# How a nanobody meets the BLUF domain: a residue-by-residue account

## The surface the binder covers

The target is a BLUF domain-containing protein from Alphaproteobacteria; BLUF domains sense blue light through a bound flavin. The surface considered here is formed mostly by two helices and a strand. One helix contributes Leu28, Asp29, Leu32 and Arg36, and the other Asp111, Asp112, Ala115, Gln116, Leu119 and Asn120. The strand runs from Ser99 to Tyr102, and nearby loops add Thr97, Val108, Ala122 and Gly123. Greasy side chains therefore sit close to acidic ones, so a binder must satisfy both.

Target sequence: MPRAGGRGESMHRICYMSRAALSGEVDLDGILTVSRLRNGTDGITGLLLADGTRYLQALEGEADAVRACYARIAQDDRHCDIVTVADEAIAQRQFGTWSMDYRDPGLVSRDDYKAQTSLNVAGVTDMWLRAMFVGFAVLSR

The binder is a nanobody, a single antibody domain that reaches its target mainly through three loops, CDR1, CDR2 and CDR3. Residues are numbered sequentially along each chain, not by an antibody scheme.

Starting binder sequence: DVQLQASGGGSVQAGGSLRLSCVASQNILTFNIMGWYRQVPGSQRERVALIGRRATTYAGSVEGRFTISRDNAKNSIYLQMNNLKPEDSAVYYCRALNYRIYWGQGTQVTVSS

Modelled complex:
């Protein structure tokens, strides 16, 4: 794949927030099944946070793959009120794998969730991205 | 299924040391975070120490006395507990986290004054 000569971006990030659409229950197995299969095949890395009522995700990869992934996510009826918070070309990935972190309020205190989220993003050098994820955890109900 | 086997608990006098071990049944690199929690009867489990891919964090009450570490070749994490206090007495649980939470069985730590 050529990187010179005006071809499109080779590496891209989309970040979005959304709300759980139905019942307030997080469909962990459904989210994992779709995301694991497609992200692995498409070379997509990132981090998905879920707290039972809201989602925050960063997706990184080849621009066409990330945009196609996000288009499918936008049509998923398990969430609503989707807000794109970043959509940009990037020089390098901030996440080496794709992973999901779920807060179960009965098992994970707010302070504990903040601590584990801070660890999940400790290797992220983009300060805006890191602050966004830590902020999600801090504001988790 | 993921299994976590915690060991190393016991009885010790205040000021003493113990080392807890937790062996996972699968490659621990598949977990985002592993760590140790503790619980006294009648209380919620409280976080003691967590280890992520690039960093560690500790509860304030144990910082400077406890050290969490990881040995990827042995699929294990450890908790070195120094300068133990009676307040550290609890059942200690190993936890591993990816998209699901996995708990080990508890190991009792008892610190006599």
């Amino acid at each position: 794949m050529p990187r010179a000569g005006g071809r499109g971006e080779s590496m891209h990030r989309i970040c979005y927030m959304s709300r759980a659409a139905l019942s307030g229950e997080v469909d962990l197995d459904g989210i994992l099944t779709v995301s694991r299969l497609r992200n692995g095949t498409d070379g997509i890395t990132g981090l998905l946070l879920a707290d039972g009522t809201r989602y925050l995700q960063a997706l990184e990869g080849e621009a066409d793959a990330v945009r196609a992934c996000y288009a499918r996510i936008a049509q998923d009826d398990r969430h609503c009120d989707i807000v794109t918070v970043a959509d940009e070309a990037i020089a390098q990935r901030q996440f080496g794998t794709w992973s999901m972190d779920y807060r179960d309020p009965g098992l994970v205190s707010r302070d504990d969730y903040k601590a584990q989220t801070s660890l999940n993003v400790a290797g992220v050098t983009d300060m805006w991205l890191r602050a966004m994820f830590v902020g999600f955890a801090v504001l988790s109900r | 299924d993921v299994q976590l086997q915690a060991s190393g608990g016991g009885s010790v006098q205040a000021g003493g040391s113990l080392r807890l071990s937790c062996v996972a049944s699968q490659n621990i690199l598949t977990f985002n975070i592993m760590g140790w929690y503790r619980q006294v009867p009648g209380s919620q489990r409280e976080r003691v120490a967590l280890i992520g891919r690039r960093a560690t964090t500790y509860a304030g009450s144990v910082e400077g006395r406890f050290t969490i570490s990881r040995d990827n070749a042995k699929n294990s994490i450890y908790l070195q507990m120094n300068n133990l206090k009676p307040e550290d007495s609890a059942v200690y649980y190993c936890r591993a986290l990816n998209y699901r939470i996995y708990w080990g069985q508890g190991t009792q730590v008892t610190v006599s004054s």

Every structure and every binding outcome described here was computed, not measured. The starting design had no reliable modelled pose, so its contacts cannot be described. Each trial was compared with the parent, the best design up to that point.

## CDR3 beside Leu32 and Met100

Trial 1 made the change Y99V in the middle of CDR3. What Tyr99 touched is unknown, because the starting pose was unreliable. The change was predicted to be very helpful, and the valine design became the parent. Val99 was modelled against the target's Leu32 and Met100. A compact, nonpolar side chain probably suits these greasy neighbors better than a large ring with a hydroxyl, though the old contacts are not available for comparison.

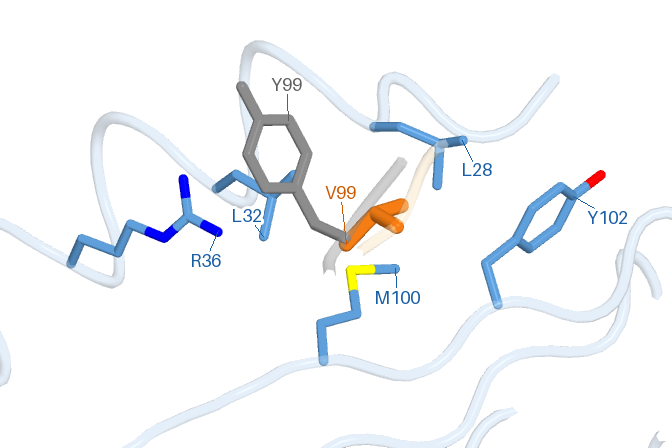
Close-up of Y99V, with the old side chain in gray, the new one in orange and target residues including Leu32 and Met100 in blue. Throughout, dashed lines are the polar contacts of just the one model drawn; the text follows the consensus of the predictions, so the two can differ.

Trial 2 made the change V99I at the same position, where the parent's valine lay against Leu32 and Met100. The isoleucine design scored below the parent, which was kept. Ile99 held both contacts and added Leu28, so the contacts do not explain the drop. The extra carbon may simply be more bulk than this spot takes easily.

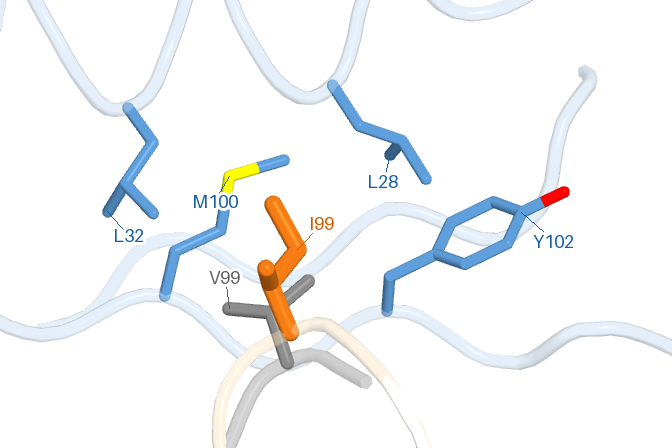
Close-up of V99I near the target's Leu28, Leu32, Met100 and Tyr102.

## CDR2 beside Gly123 and Leu119

Trial 3 made the change R54H in CDR2. Arg54 rested against the target's Gly123. The histidine version was predicted to bind better, and it became the parent. His54 kept the Gly123 contact, while the binder's Ile101, in CDR3, gained one with Val108. Glycine offers no charged partner for an arginine, so a smaller, less strongly charged side chain may be the better fit.

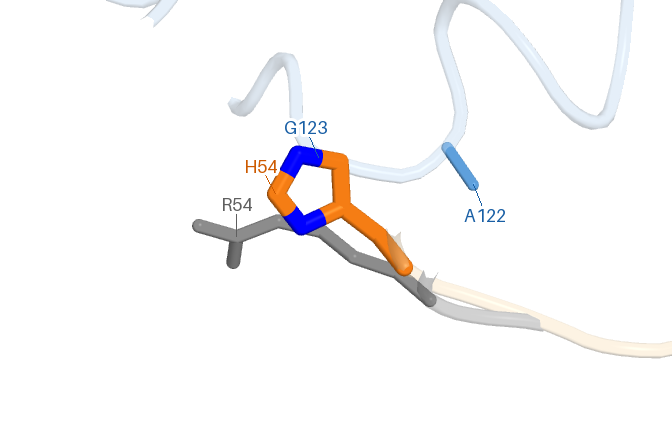
Close-up of R54H near the target's Ala122 and Gly123.

Trial 4 made the change A55S, next door in CDR2. Ala55 made only slight contact with Leu119 and Ala122. The change was predicted to destabilize the complex severely, so the parent stayed. No reliable pose came out of the model for Ser55. Serine places a polar hydroxyl near two nonpolar side chains, which may count against it, but such light contacts do not account for so large a loss.

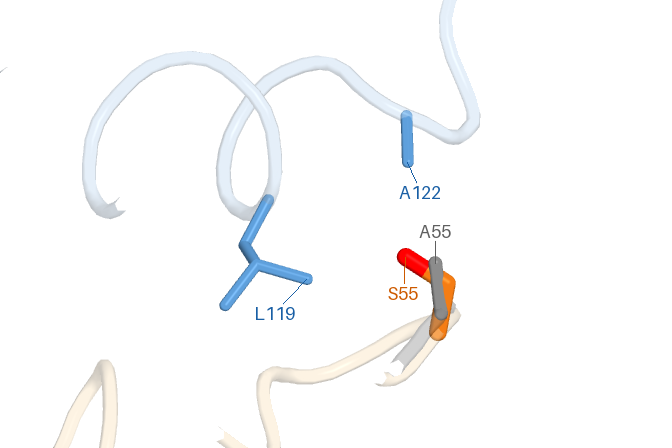
Close-up of A55S near the target's Leu119 and Ala122.

## The CDR3 stretch facing Asp112, Gln116 and Val108

Trial 5 made the change R95L at the start of CDR3. Arg95 formed a salt bridge with the target's Asp112. The leucine design scored far below the parent and was dropped. Its pose was not dependable enough to show new contacts. The likely reason is charge: leucine cannot pair with an aspartate.

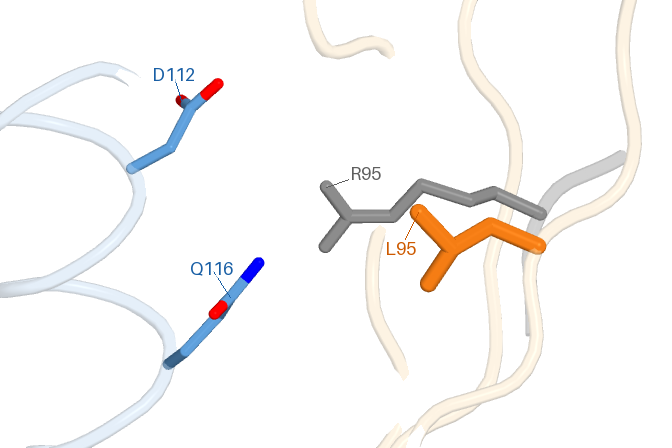
Close-up of R95L near the target's Asp112 and Gln116.

Trial 6 made the change L97P, two residues further along. Leu97 lay against the target's Gln116. The proline was predicted to be very harmful, and the parent was kept. The model gave no trustworthy position for Pro97. Proline is smaller than leucine and stiffens the backbone, so it may have cost both the side-chain contact and the shape of the loop.

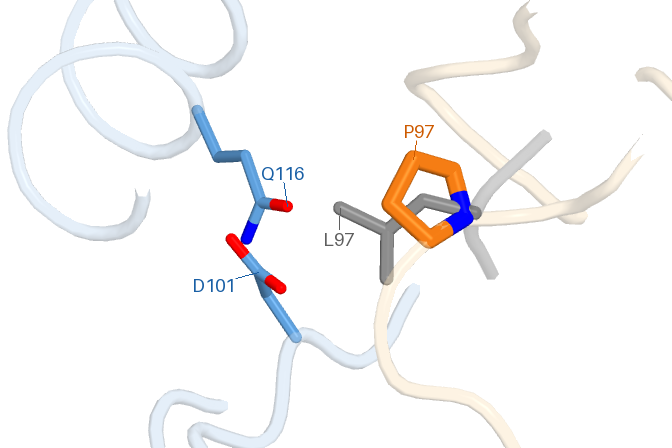
Close-up of L97P near the target's Asp101 and Gln116.

Trial 7 made the change R95G, which removed the side chain that paired with Asp112. This version was predicted to bind much worse, leaving the parent in place. Gly95 had no lasting contact with the target. The binder's Tyr37 also lost its hydrogen bond to Asp112 and its packing there, and Ile101 lost contact with Leu107. Without a charged side chain at 95, the binder probably had less to hold it near Asp112.

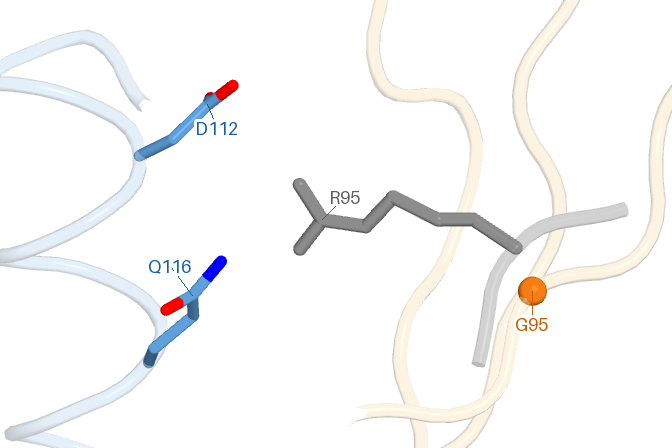
Close-up of R95G near the target's Asp112 and Gln116.

Trial 8 combined R95L + N98H. Arg95 made the salt bridge with Asp112, and Asn98 lightly touched the target's Met100 and Asp101. The pair scored far below the parent, which stayed. His98 formed a hydrogen bond to Arg36, and Val99 gained a backbone-to-backbone hydrogen bond with the target's Tyr102. Leu95 made no steady contact, however, and Ile101 left Leu107. Since R95L alone was also predicted to be very harmful, the lost charge is the likelier cause; the effect of N98H by itself remains unknown.

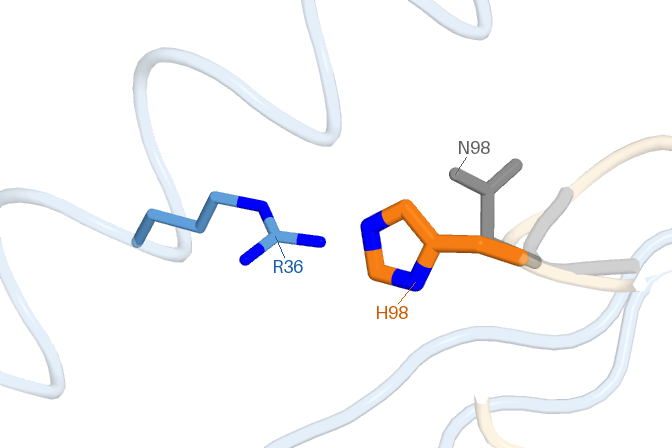
Close-up of N98H near the target's Arg36.

Trial 9 combined V99R + I101E. Val99 sat against Leu32 and Met100, and Ile101 against Leu107 and Val108. Together the changes were predicted to destabilize the complex strongly, and the parent was retained. Neither new side chain had a reliable modelled position. Both changes put charge where nonpolar side chains had met nonpolar neighbors, a plausible reason for the loss, though the trial cannot say which one did more damage.

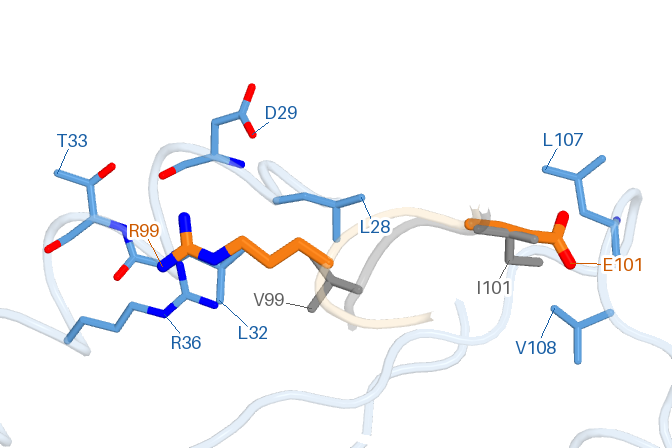
Close-up of V99R + I101E, with the variant laid onto the earlier design's pose, near target residues including Leu32, Leu107 and Val108.

## CDR1 and CDR2 over the Leu119 helix

Trial 10 made the change I33P in CDR1. Ile33 packed against the target's Gln116 and Leu119. The proline design was predicted to bind much worse, so it was not carried forward. No dependable pose was available for it. Proline offers less greasy surface than isoleucine and restricts the backbone, and either effect could have weakened this contact.

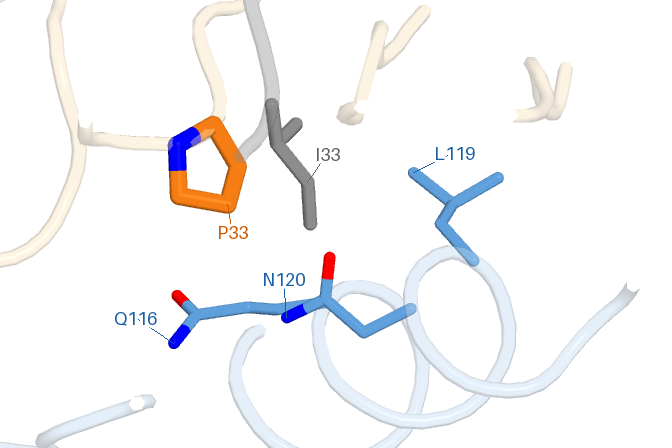
Close-up of I33P near the target's Gln116, Leu119 and Asn120.

Trial 11 made the change T56W in CDR2. Thr56 only grazed Leu119. The tryptophan design scored below the parent, which remained in place. Trp56 did no more than graze Leu119 either. The large aromatic ring evidently found no new surface to cover, and the contacts do not show why it was worse rather than neutral.

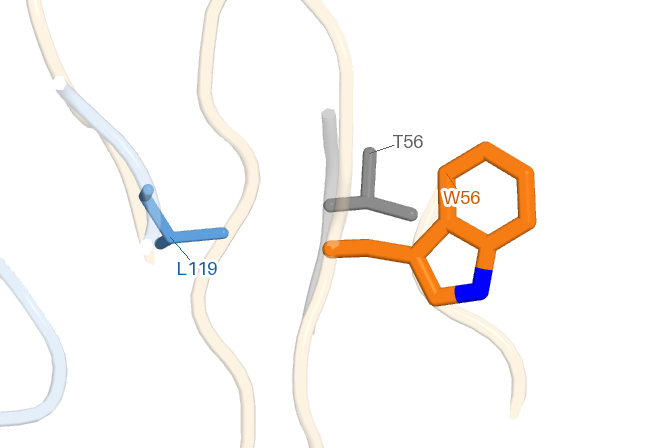
Close-up of T56W near the target's Leu119.

Trial 12 combined L50R + N98S. Leu50, in CDR2, packed against Leu119, while Asn98, in CDR3, brushed Met100 and Asp101. The pair was predicted to be very harmful, and the parent stayed. Neither residue could be placed with confidence. Swapping leucine for a charged arginine opposite another leucine is a reasonable suspect, but N98S was not tested alone, so the blame cannot be assigned.

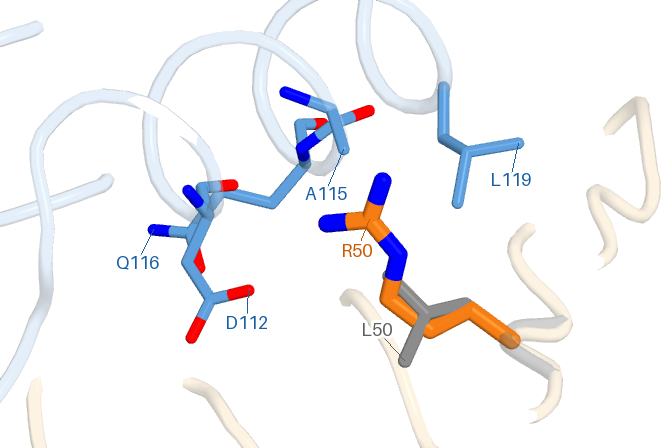
Close-up of L50R, with the variant laid onto the earlier design's pose, near the target's Asp112, Ala115, Gln116 and Leu119.

## CDR3 from Asp29 to Gln116, with CDR2 at Leu119

Trial 13 made the change R100L in CDR3. Arg100 did two jobs, packing against the target's Leu28 and forming a salt bridge with Asp29. The leucine version was predicted to destabilize the complex severely, and the parent was kept. Leu100 moved onto Leu32, and Tyr37 lost its hydrogen bond to Asp112. The greasy contact probably could not replace the lost charge pairing with Asp29.

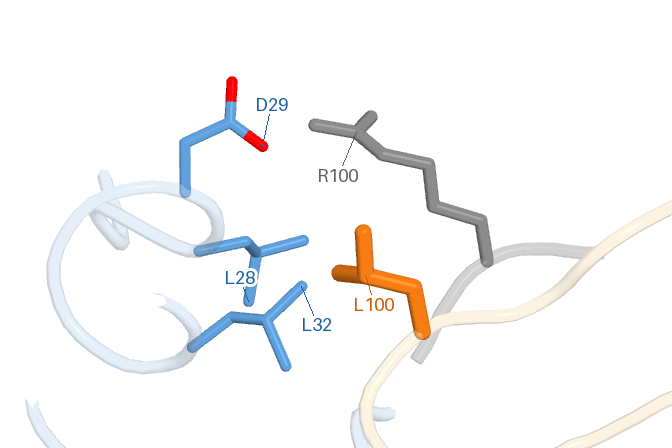
Close-up of R100L near the target's Leu28, Asp29 and Leu32.

Trial 14 made the change R95I, at the position whose arginine paired with Asp112. The isoleucine design was predicted to bind worse than the parent and was set aside. Ile95 made no steady contact with the target. His54 gained packing on Ala122, but Asn32 lost its hydrogen bond to the backbone of Met100, and Ile101 lost Leu107. As with leucine and glycine, an uncharged side chain probably left Asp112 without its partner, though the predicted loss was smaller here.

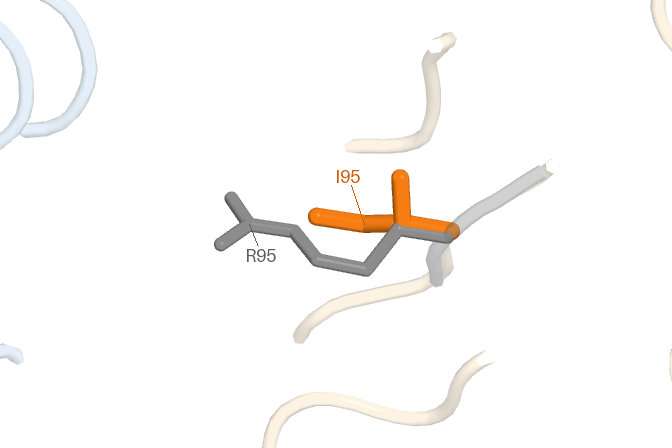
Close-up of R95I, with the old binder laid onto the new pose and no target residue close enough to be drawn.

Trial 15 made the change L50Y in CDR2, where Leu50 packed against Leu119. The tyrosine design scored far below the parent, which was left unchanged. The model yielded no firm pose for Tyr50. Tyrosine is larger than leucine and carries a polar hydroxyl, so it may fit poorly in a place that a compact greasy side chain had filled.

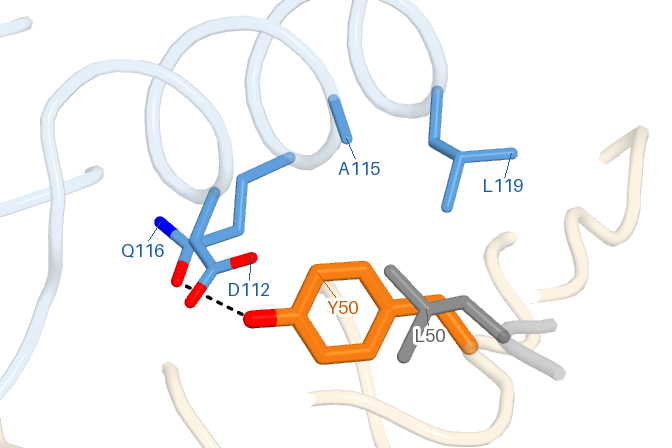
Close-up of L50Y near the target's Asp112, Ala115, Gln116 and Leu119.

Trial 16 combined V99G + I101Y in CDR3. Val99 lay against Leu32 and Met100, and Ile101 against Leu107 and Val108. The pair was predicted to stabilize the complex, and this design became the parent. Tyr101 packed on Val108 and Gln116 and formed hydrogen bonds to Gln116 and to the backbone of the target's Tyr102. Gly99 kept only light contacts. Elsewhere, Asn32 exchanged its hydrogen bond to the Met100 backbone for one to Asn120 and packed on Ser99, while His54 reached Ala122. Tyrosine's mix of aromatic surface and polar hydroxyl plausibly suits this mixed neighborhood, but the two changes were never separated.

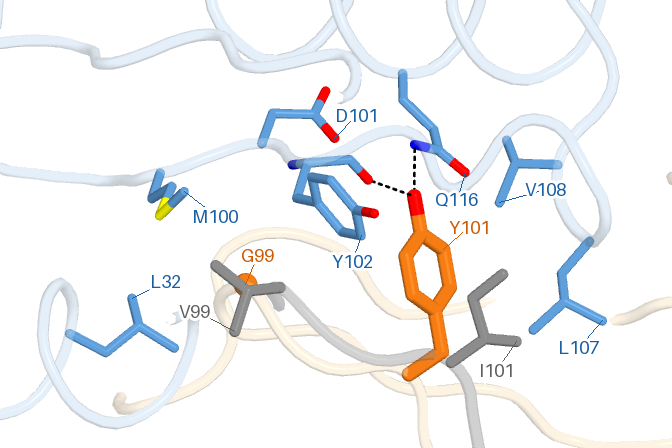
Close-up of V99G + I101Y near target residues including Leu32, Met100, Tyr102, Val108 and Gln116.

## CDR1 and CDR2 from Leu119 to Gly123

Trial 17 combined I33Y + T57Y. Ile33, in CDR1, packed against Gln116, Leu119 and Asn120, and Thr57, in CDR2, against Leu119. The double change was predicted to be very harmful, so the parent was retained. Neither tyrosine had a reliable modelled position. Two larger side chains around Leu119 may have been too much to fit, but the trial does not show whether one alone would have been tolerated.

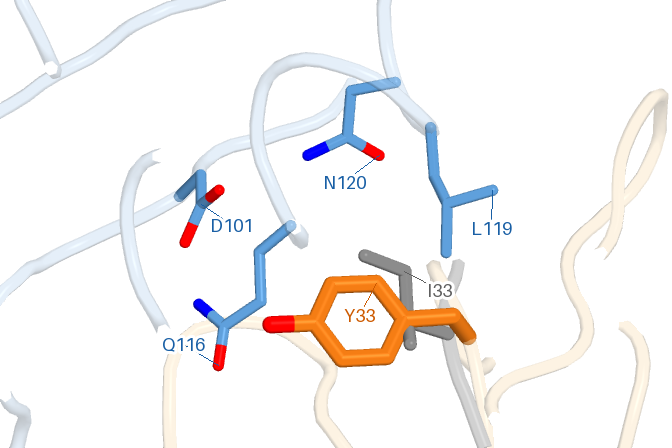
Close-up of I33Y, with the variant laid onto the earlier design's pose, near the target's Asp101, Gln116, Leu119 and Asn120.

Trial 18 made the change H54T in CDR2. His54 packed against Ala122 and Gly123. The change was predicted to be harmless, with no real gain or loss, and the parent kept its place. Thr54 touched the same two residues more lightly. The histidine's fuller contact therefore seems to contribute little.

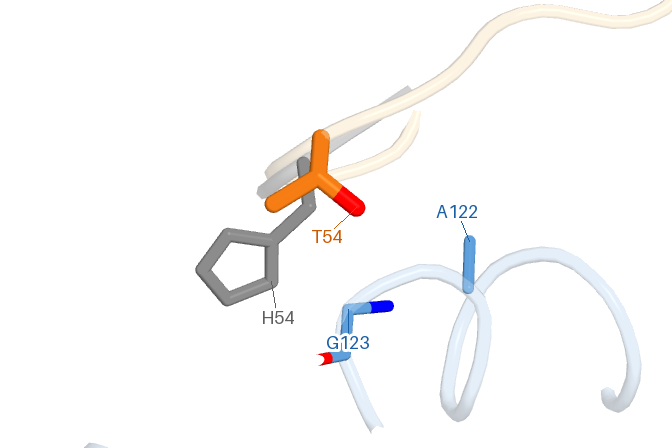
Close-up of H54T near the target's Ala122 and Gly123.

The best design overall was the one from trial 16. It differs from the start by Y99G, R54H and I101Y, and was predicted to bind far better, with a confident modelled interface.

Final binder sequence: DVQLQASGGGSVQAGGSLRLSCVASQNILTFNIMGWYRQVPGSQRERVALIGRHATTYAGSVEGRFTISRDNAKNSIYLQMNNLKPEDSAVYYCRALNGRYYWGQGTQVTVSS

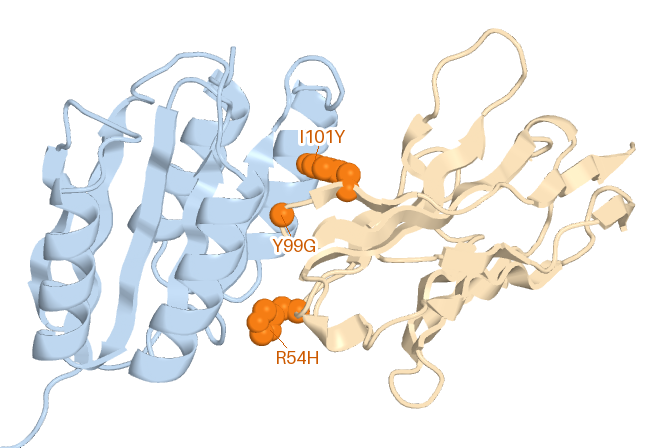
The whole final complex, with the target in pale blue, the binder in pale orange and the side chains that differ from the start as orange spheres.

## What this target wants from a binder

The predictions favor a binder that matches charge to the acidic spots and keeps compact, greasy side chains over Leu119. In the final model, Arg100 pairs with Asp29, and Arg47, in the framework, pairs with Asp111 and Asp112. Tyr37 adds a hydrogen bond to Asp112. Arg95, which paired with Asp112 in earlier parents, instead bonds to Gln116. Arginine is the choice to keep at 95 and 100: every uncharged replacement tried there was predicted to be harmful. Arg47 and Tyr37 were never changed, so their importance is inferred from contacts alone.

Around Leu119, the predictions favor keeping Ile33, Leu50 and Thr57, along with Leu97 against Gln116. Proline at 33 or 97 and tyrosine at 50 are best avoided. Arginine at 50 and tyrosines at 33 and 57 also look unpromising, but those were tested only in combinations. Ala55 should stay, although its light contacts do not explain why serine did so badly. Tryptophan at 56 brought no new contact and a worse prediction.

Position 99 favors a small side chain. Valine outscored both tyrosine and isoleucine, and glycine succeeded alongside Tyr101, whose contacts with Val108, Gln116 and the target's Tyr102 make it worth keeping. Charge at 99 and 101 together was predicted to be very harmful. Position 54 is more forgiving: histidine was predicted to be better than arginine, and threonine did about as well as histidine.